User: How does a binder handle a surface where oily side chains, which favor burial, lie among charged ones that need water or a partner? That is the problem on this phosphopantetheine adenylyltransferase from Dehalococcoides mccartyi.

The target: MIAIYPGRFDPVTLGHLSVARRASGFCDRLIIAVFDNPAKPGLFTAAERVDLIKQSVKDLPNVEVHSFSGLMVNFARRMGVSLIIRGLRVGADFEREMEMYVMNRRLDEGIELCCLFSEPQYQYLSASLIKEVVMLGGDSSGLISEHVADALKNKLASA

The starting nanobody: EVKLVESGGGLVQPGGSLRLSCAASGGTFSKHSMGWYRQTPGKQRDLVADIFTNGSTEYGDSVKGRFTISRDNTKNTVYLQMNSLKPEDTAVYYCARLETRESDWNVDNYLYWGQGTQVTVSS

The predicted pose of the binder on its target:
Amino acid sequence: MIAIYPGRFDPVTLGHLSVARRASGFCDRLIIAVFDNPAKPGLFTAAERVDLIKQSVKDLPNVEVHSFSGLMVNFARRMGVSLIIRGLRVGADFEREMEMYVMNRRLDEGIELCCLFSEPQYQYLSASLIKEVVMLGGDSSGLISEHVADALKNKLASA
Amino acid sequence: EVKLVESGGGLVQPGGSLRLSCAASGGTFSKHSMGWYRQTPGKQRDLVADIFTNGSTEYGDSVKGRFTISRDNTKNTVYLQMNSLKPEDTAVYYCARLETRESDWNVDNYLYWGQGTQVTVSS
Repeated sequence: MIAIYPGRFDPVTLGHLSVARRASGFCDRLIIAVFDNPAKPGLFTAAERVDLIKQSVKDLPNVEVHSFSGLMVNFARRMGVSLIIRGLRVGADFEREMEMYVMNRRLDEGIELCCLFSEPQYQYLSASLIKEVVMLGGDSSGLISEHVADALKNKLASA
Repeated sequence: EVKLVESGGGLVQPGGSLRLSCAASGGTFSKHSMGWYRQTPGKQRDLVADIFTNGSTEYGDSVKGRFTISRDNTKNTVYLQMNSLKPEDTAVYYCARLETRESDWNVDNYLYWGQGTQVTVSS
């Protein structure tokens, strides 16, 4: 079974990596798919985001990291994937995931979703919060990897 | 409310050309990636071409080198220039606008569709 885990990952967090590591444990291959949205540039380029994730998952031989810009189900089809991994926080996200499942099924009836609950310590992570913590010189350990924290500090200093 | 209206379809001989247009209304056209898809009876809609907000493009393998997607943000219009048409290109062609939902945890996207325009390549 080949799965994708699509996300923005700007930057990748330990919450994202928790989902990816758990998914990699039950599939033959996992593709972490970085969405490159030209209409909404990130703090990191898509290439930078891919590289930061590769460093974080280099100990997982069945994990690949790629970027994509177009329709997610077209990317999944090109990669031979029919299972999409989602992270789910407790609460309102379920109705939105059901809506997206219906929309994705209209595009490709072979598409399935697998939702993994976030671990409790990651429920409140957001890119905005992490960027603010690092900007103010706060401790980001336990939220992002050390190499990600270093990269974020460099990006925020040059802004 | 987004509305996508295709035009320019019709009957053409093999080797001929057609230009499809898609007029978009509602919202911020320049902020959205656009695409063309096609569907033959009994099959799912297949990607023909995408044009992203930064102007870069993506093509399906069967049309690469023959079709060109373009956009005019001042007219809120996306175009598909189809050259060297083959009978295999016969389909209903749909304009589509890419919609993206992003959160800190998930990304997904989907398409808003136009009503479609018939292209028939036949002698």

Expert: It has to balance nonpolar packing with polar pairing, which this nanobody attempts mainly through its CDR3 loop, helped by CDR2 and the framework. All structures and outcomes here are computed, so each verdict reflects a predicted interface and not a measured affinity. Numbering is sequential along each chain, not by an antibody scheme. Mutations are always in the binder, and each variant is compared with the baseline, the best design so far.

User: What do D108→R and L111→F do in CDR3?

Expert: They make the nanobody less likely to bind, by the model, so the starting design remains the baseline. R108 keeps the aspartate's contact with target M100 and forms salt bridges to target D93 and E97, but it also sits near the target's positive R86 and R96. F111 still touches target L71 and adds target L107. Repulsion may outweigh the new pairings, though neither mutation is tested alone.

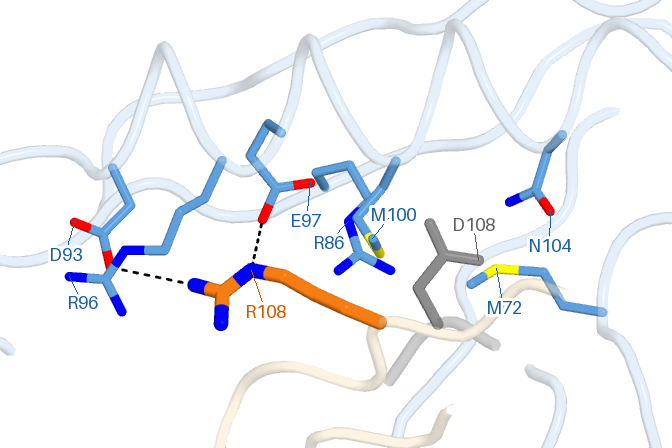
D108→R is shown with target R86, D93, R96 and E97, the old side chain in gray, the new in orange and target residues in blue. Only one of the repeated predictions is pictured each time, with dashes for its possible hydrogen bonds; the description keeps to bonds found in a majority of the models.

User: How about E58→K in CDR2, with R101→Y and W105→S in CDR3?

Expert: The model finds binding less likely, and the variant is dropped. K58 trades a salt bridge with target R78 for a hydrogen bond to target S69. Y101 loses the arginine's bond to the target R96 backbone, and S105 makes polar contacts where tryptophan lay against target G15, V19 and their neighbors. The whole binder also shifts, which obscures the cause.

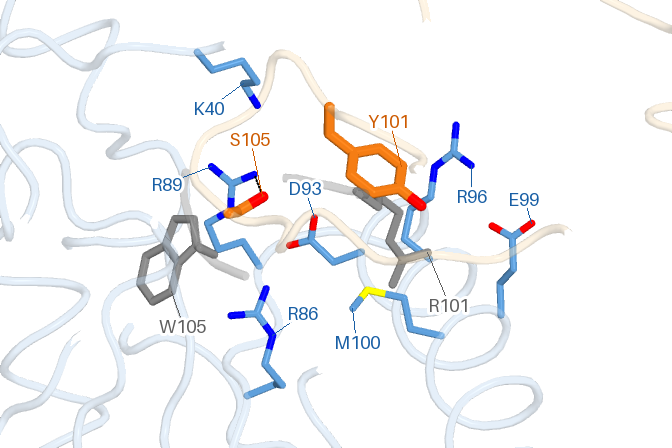
W105→S and R101→Y appear with target K40, R86, R89 and R96.

User: And S56→R in CDR2 with V107→I in CDR3?

Expert: This variant is more likely to bind, by the model, and becomes the baseline. S56 has no consistent partner, whereas R56 forms a salt bridge with target D36 and a hydrogen bond to target S69. I107 sits much as valine does, against target G7 and F35, with its backbone bonded to target R86. The new polar contacts plausibly help, even though binder E58 loses its salt bridge, but this pair cannot assign the credit.

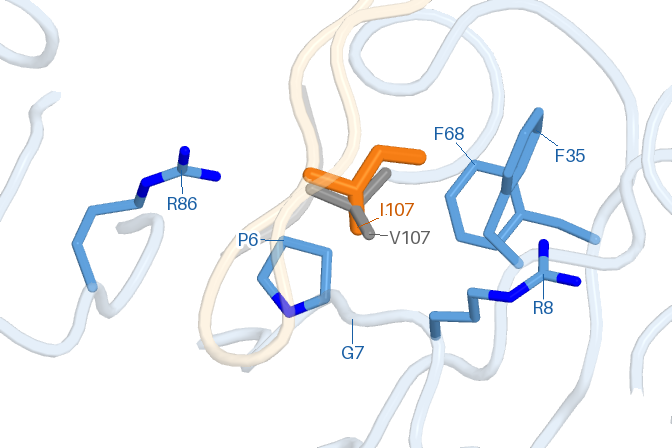
V107→I is drawn among target P6, G7, R8, F35 and R86.

User: What comes of N54→D in CDR2, plus D108→Y and N109→I in CDR3?

Expert: Binding is predicted to be more likely, and all three carry forward. In the baseline, binder D108 pairs with target R86 but lies near the negative target E97. Y108 instead hydrogen-bonds to that glutamate and rests against target R96 and M100. I109 exchanges asparagine's bonds to the target backbone for packing against target F35, F68 and L71, while position 54 stays on target P38. A better nonpolar fit is a reasonable inference for the set.

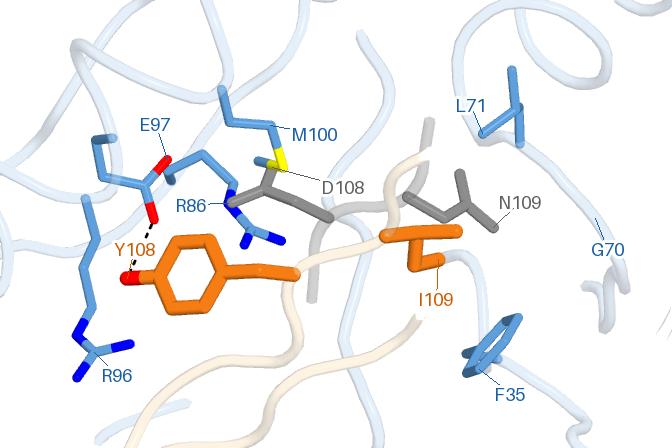
N109→I and D108→Y are shown with target F35, L71, R96, E97 and M100.

User: What if I107→V puts the valine back?

Expert: The modelled chance of binding is about the same, so I107 stays. Both residues touch target G7 and F35 and keep the backbone bond to target R86. The extra carbon seems to matter little here, which hints that R56 accounts for the earlier gain, although the background has since changed.

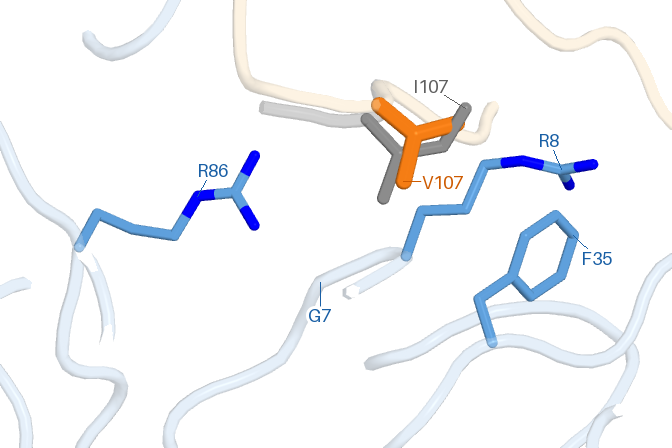
I107→V appears beside target G7, R8, F35 and R86.

User: What about T53→Y in CDR2, together with Y108→F and I109→V?

Expert: That variant is far less likely to bind, by the model, and is set aside. Without the hydroxyl, F108 loses the hydrogen bond to target E97, and the shorter V109 no longer reaches target F68. Y53 touches target P38 and A39 but gives up threonine's bond to the latter's backbone. Any of these losses could contribute.

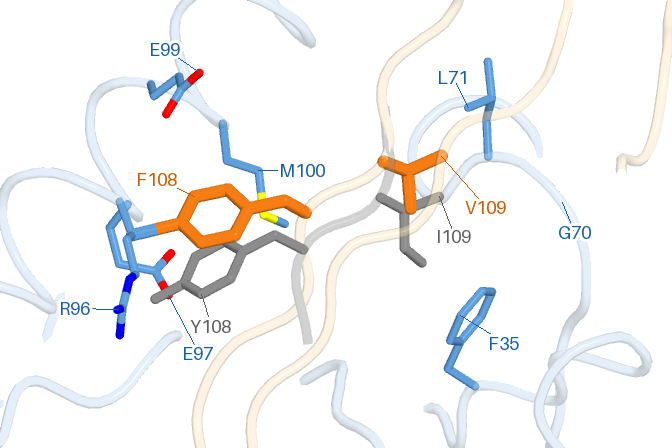
Y108→F and I109→V are drawn with target F35, L71, E97 and M100.

User: How does W105→H fare?

Expert: The model sees no real change in the likelihood of binding, and W105 is retained. Histidine loses tryptophan's packing against target G15, keeps the bond to the target G87 backbone, and adds hydrogen bonds to target R89 and D93. Polar contacts may be compensating for the smaller ring.

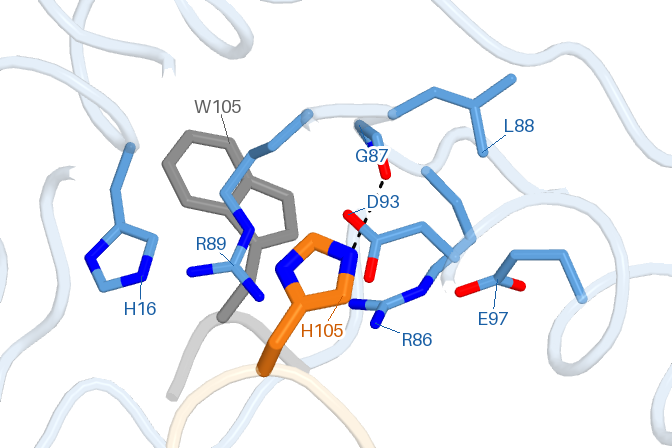
W105→H is shown among target R86, G87, R89 and D93.

User: And L111→Q?

Expert: By the model, binding becomes less likely, so leucine stays. L111 lies against target L71, while glutamine finds no lasting partner. Since this is the only mutation, the result suggests that the nonpolar contact is useful.

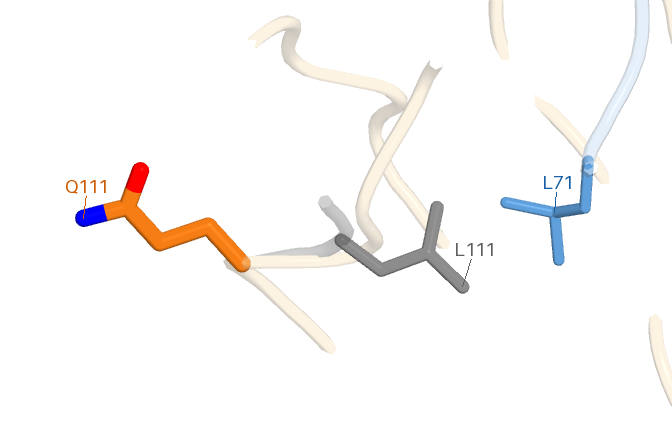
L111→Q appears next to target L71.

User: What happens with F52→L and R56→K in CDR2, plus D104→E in CDR3?

Expert: Together they leave the nanobody far less likely to bind in the prediction, and none is kept. L52 only grazes target S69 and G70, which phenylalanine covers. K56 retains the charge but loses arginine's links to target D36 and S69, perhaps because it lacks the branched, hydrogen-bonding tip. E104 stays on target S126 and adds a bond to target S128. Each swap looks conservative, and their effects cannot be separated here.

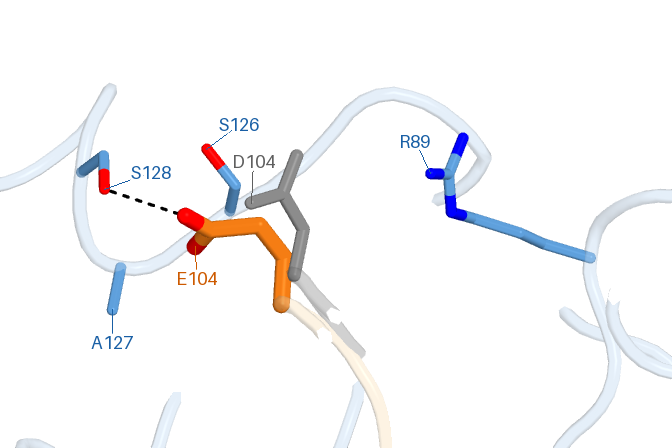
D104→E is drawn with target R89, S126, A127 and S128.

User: What about K31→E in CDR1 and T100→V in CDR3?

Expert: The variant is about as likely to bind as the baseline, by the model, and is not adopted. Position 31 only brushes target A39 with either charge. Valine resembles threonine in shape and meets target F35 as it does, so little changes at the interface.

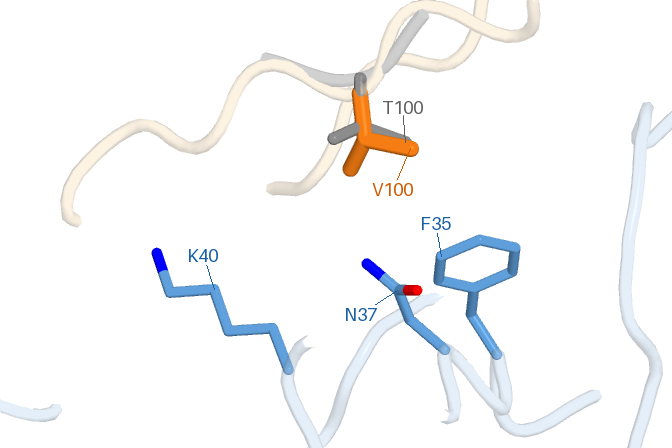
T100→V is shown near target F35, N37 and K40.

User: And T100→Q with W105→E?

Expert: The predicted likelihood of binding holds level, leaving the baseline in place. Q100 keeps contact with target F35 and also reaches target K40 and N37. E105 gives up tryptophan's packing but hydrogen-bonds to target R86 and A127. Gains and losses may cancel.

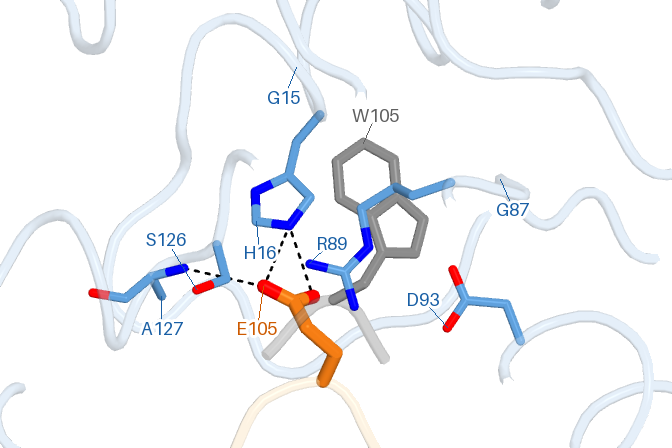
W105→E appears with target G15, G87, R89 and A127.

User: How do R56→T, R101→N and L111→I do together?

Expert: The model makes this variant less likely to bind, so it is discarded. T56 loses the links to target D36 and S69, and I111 touches target M103 instead of target L71. Position 101 has little contact either way. The losses at 56 and 111 are the plausible causes, though neither is isolated.

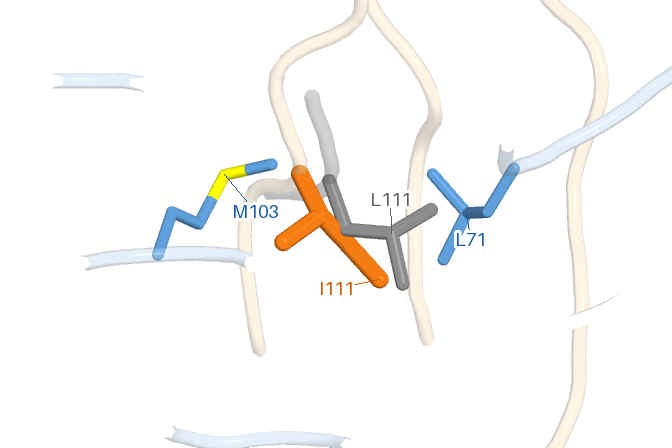
L111→I is drawn with target L71 and M103.

User: What does E102→Y do in CDR3?

Expert: It makes binding more likely, by the model, and joins the baseline. Glutamate forms a salt bridge with target R8, whereas tyrosine simply lies against that arginine. An aromatic ring can suit arginine's flat, charged group and costs less to remove from water than a carboxylate. That is only a possible reason, since contacts also rearrange elsewhere, including a new bond from binder T53 to target N37.

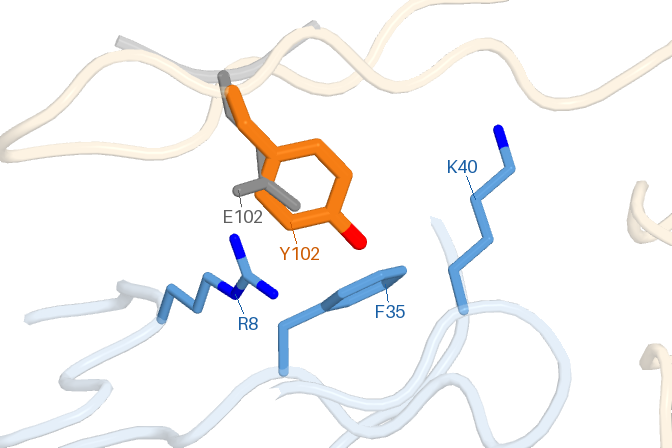
E102→Y is shown beside target R8, F35 and K40.

User: What about D104→E by itself?

Expert: The nanobody is then predicted to be less likely to bind, and D104 stays. In this baseline, aspartate forms a salt bridge with target R89, and its backbone bonds to that of target A127. Glutamate loses both, keeping only the contact with target S126. With charge unchanged, side-chain length is the likely issue.

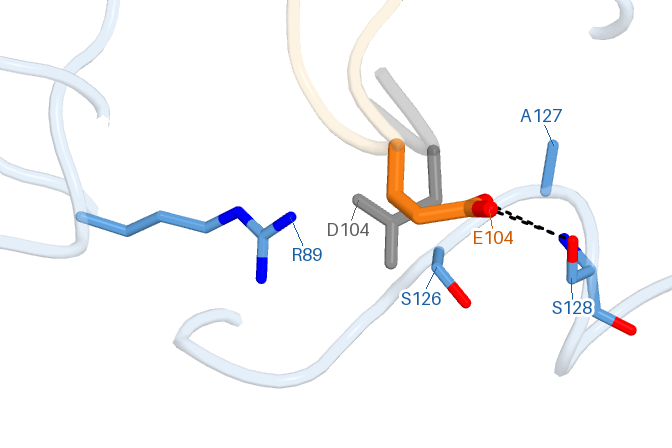
D104→E appears among target R89, S126, A127 and S128.

User: And S30→M in CDR1 with Y110→L in CDR3?

Expert: Binding is far less likely, by the model, and the baseline stands. Y110 spans target E99, M100 and M103, but leucine misses the middle one of these. Position 30 goes from a faint touch on target A39 to no stable contact. Losing the ring may matter most, but these modest changes do not fully explain so large a drop.

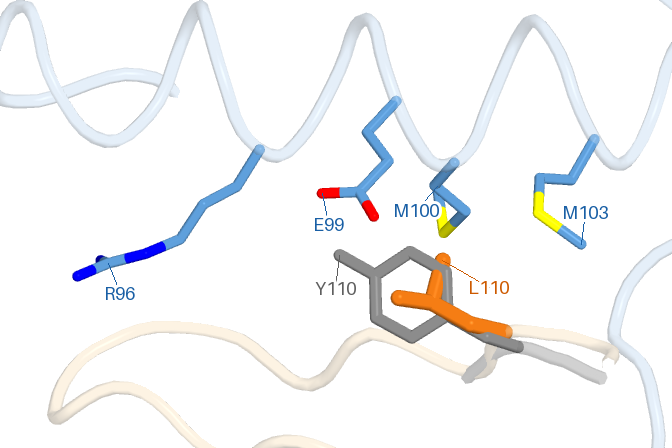
Y110→L is drawn with target E99, M100 and M103.

User: What follows from F52→L, D104→K and I107→T?

Expert: The model judges this variant far less likely to bind, and it is not kept. K104 loses aspartate's links to target R89 and A127, and a positive side chain is a poor partner for arginine. T107 keeps its backbone bond but loses contact with target G7 and R8, while L52 still meets target S69. The charge reversal is a plausible contributor, though the others may share the cost.

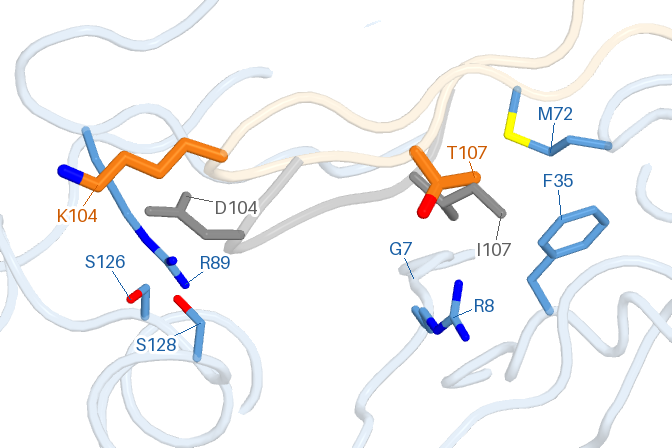
I107→T and D104→K are shown with target G7, R8, F35, R89 and S126.

User: Which design comes out best overall?

Expert: It is the one carrying N54→D, S56→R, E102→Y, V107→I, D108→Y and N109→I, which is far more likely to bind than the start, by the model, and has a confidently predicted interface.

Its sequence: EVKLVESGGGLVQPGGSLRLSCAASGGTFSKHSMGWYRQTPGKQRDLVADIFTDGRTEYGDSVKGRFTISRDNTKNTVYLQMNSLKPEDTAVYYCARLETRYSDWNIYIYLYWGQGTQVTVSS

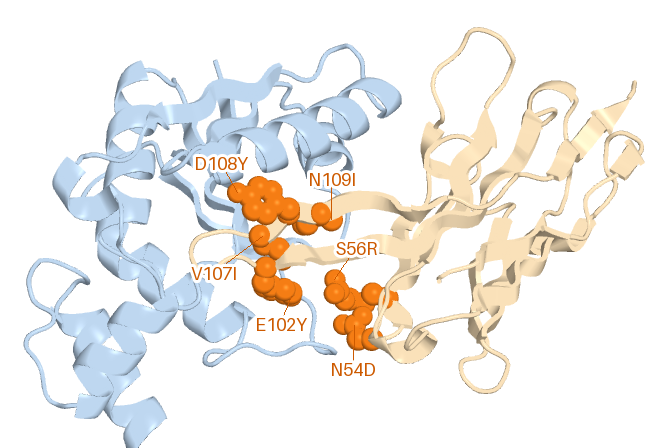
The whole final complex shows the target in pale blue and the binder in pale orange, with side chains that differ from the start as orange spheres.

User: So what does this target want from a binder?

Expert: The predictions favor a CDR3 that combines nonpolar packing with well-placed polar groups. Single mutations give the clearest evidence: tyrosine at binder 102 against target R8, a short acidic aspartate at 104 beside target R89, and leucine at 111 on target L71.

Grouped mutations point less directly to isoleucine at binder 109 among target F35, F68 and L71, and to tyrosines at 108 and 110 over target M100, the first also bonding to target E97. In CDR2, they support arginine at 56 facing target D36 and S69.

Binder 107 accepts valine or isoleucine, 105 tolerates histidine, and 31 and 100 appear permissive. The predictions argue against lengthening 104 or putting glutamine at 111. More tentatively, they discourage a positive charge at 104 or 108, replacing R56, and trimming the side chains at 52 and 108 through 110.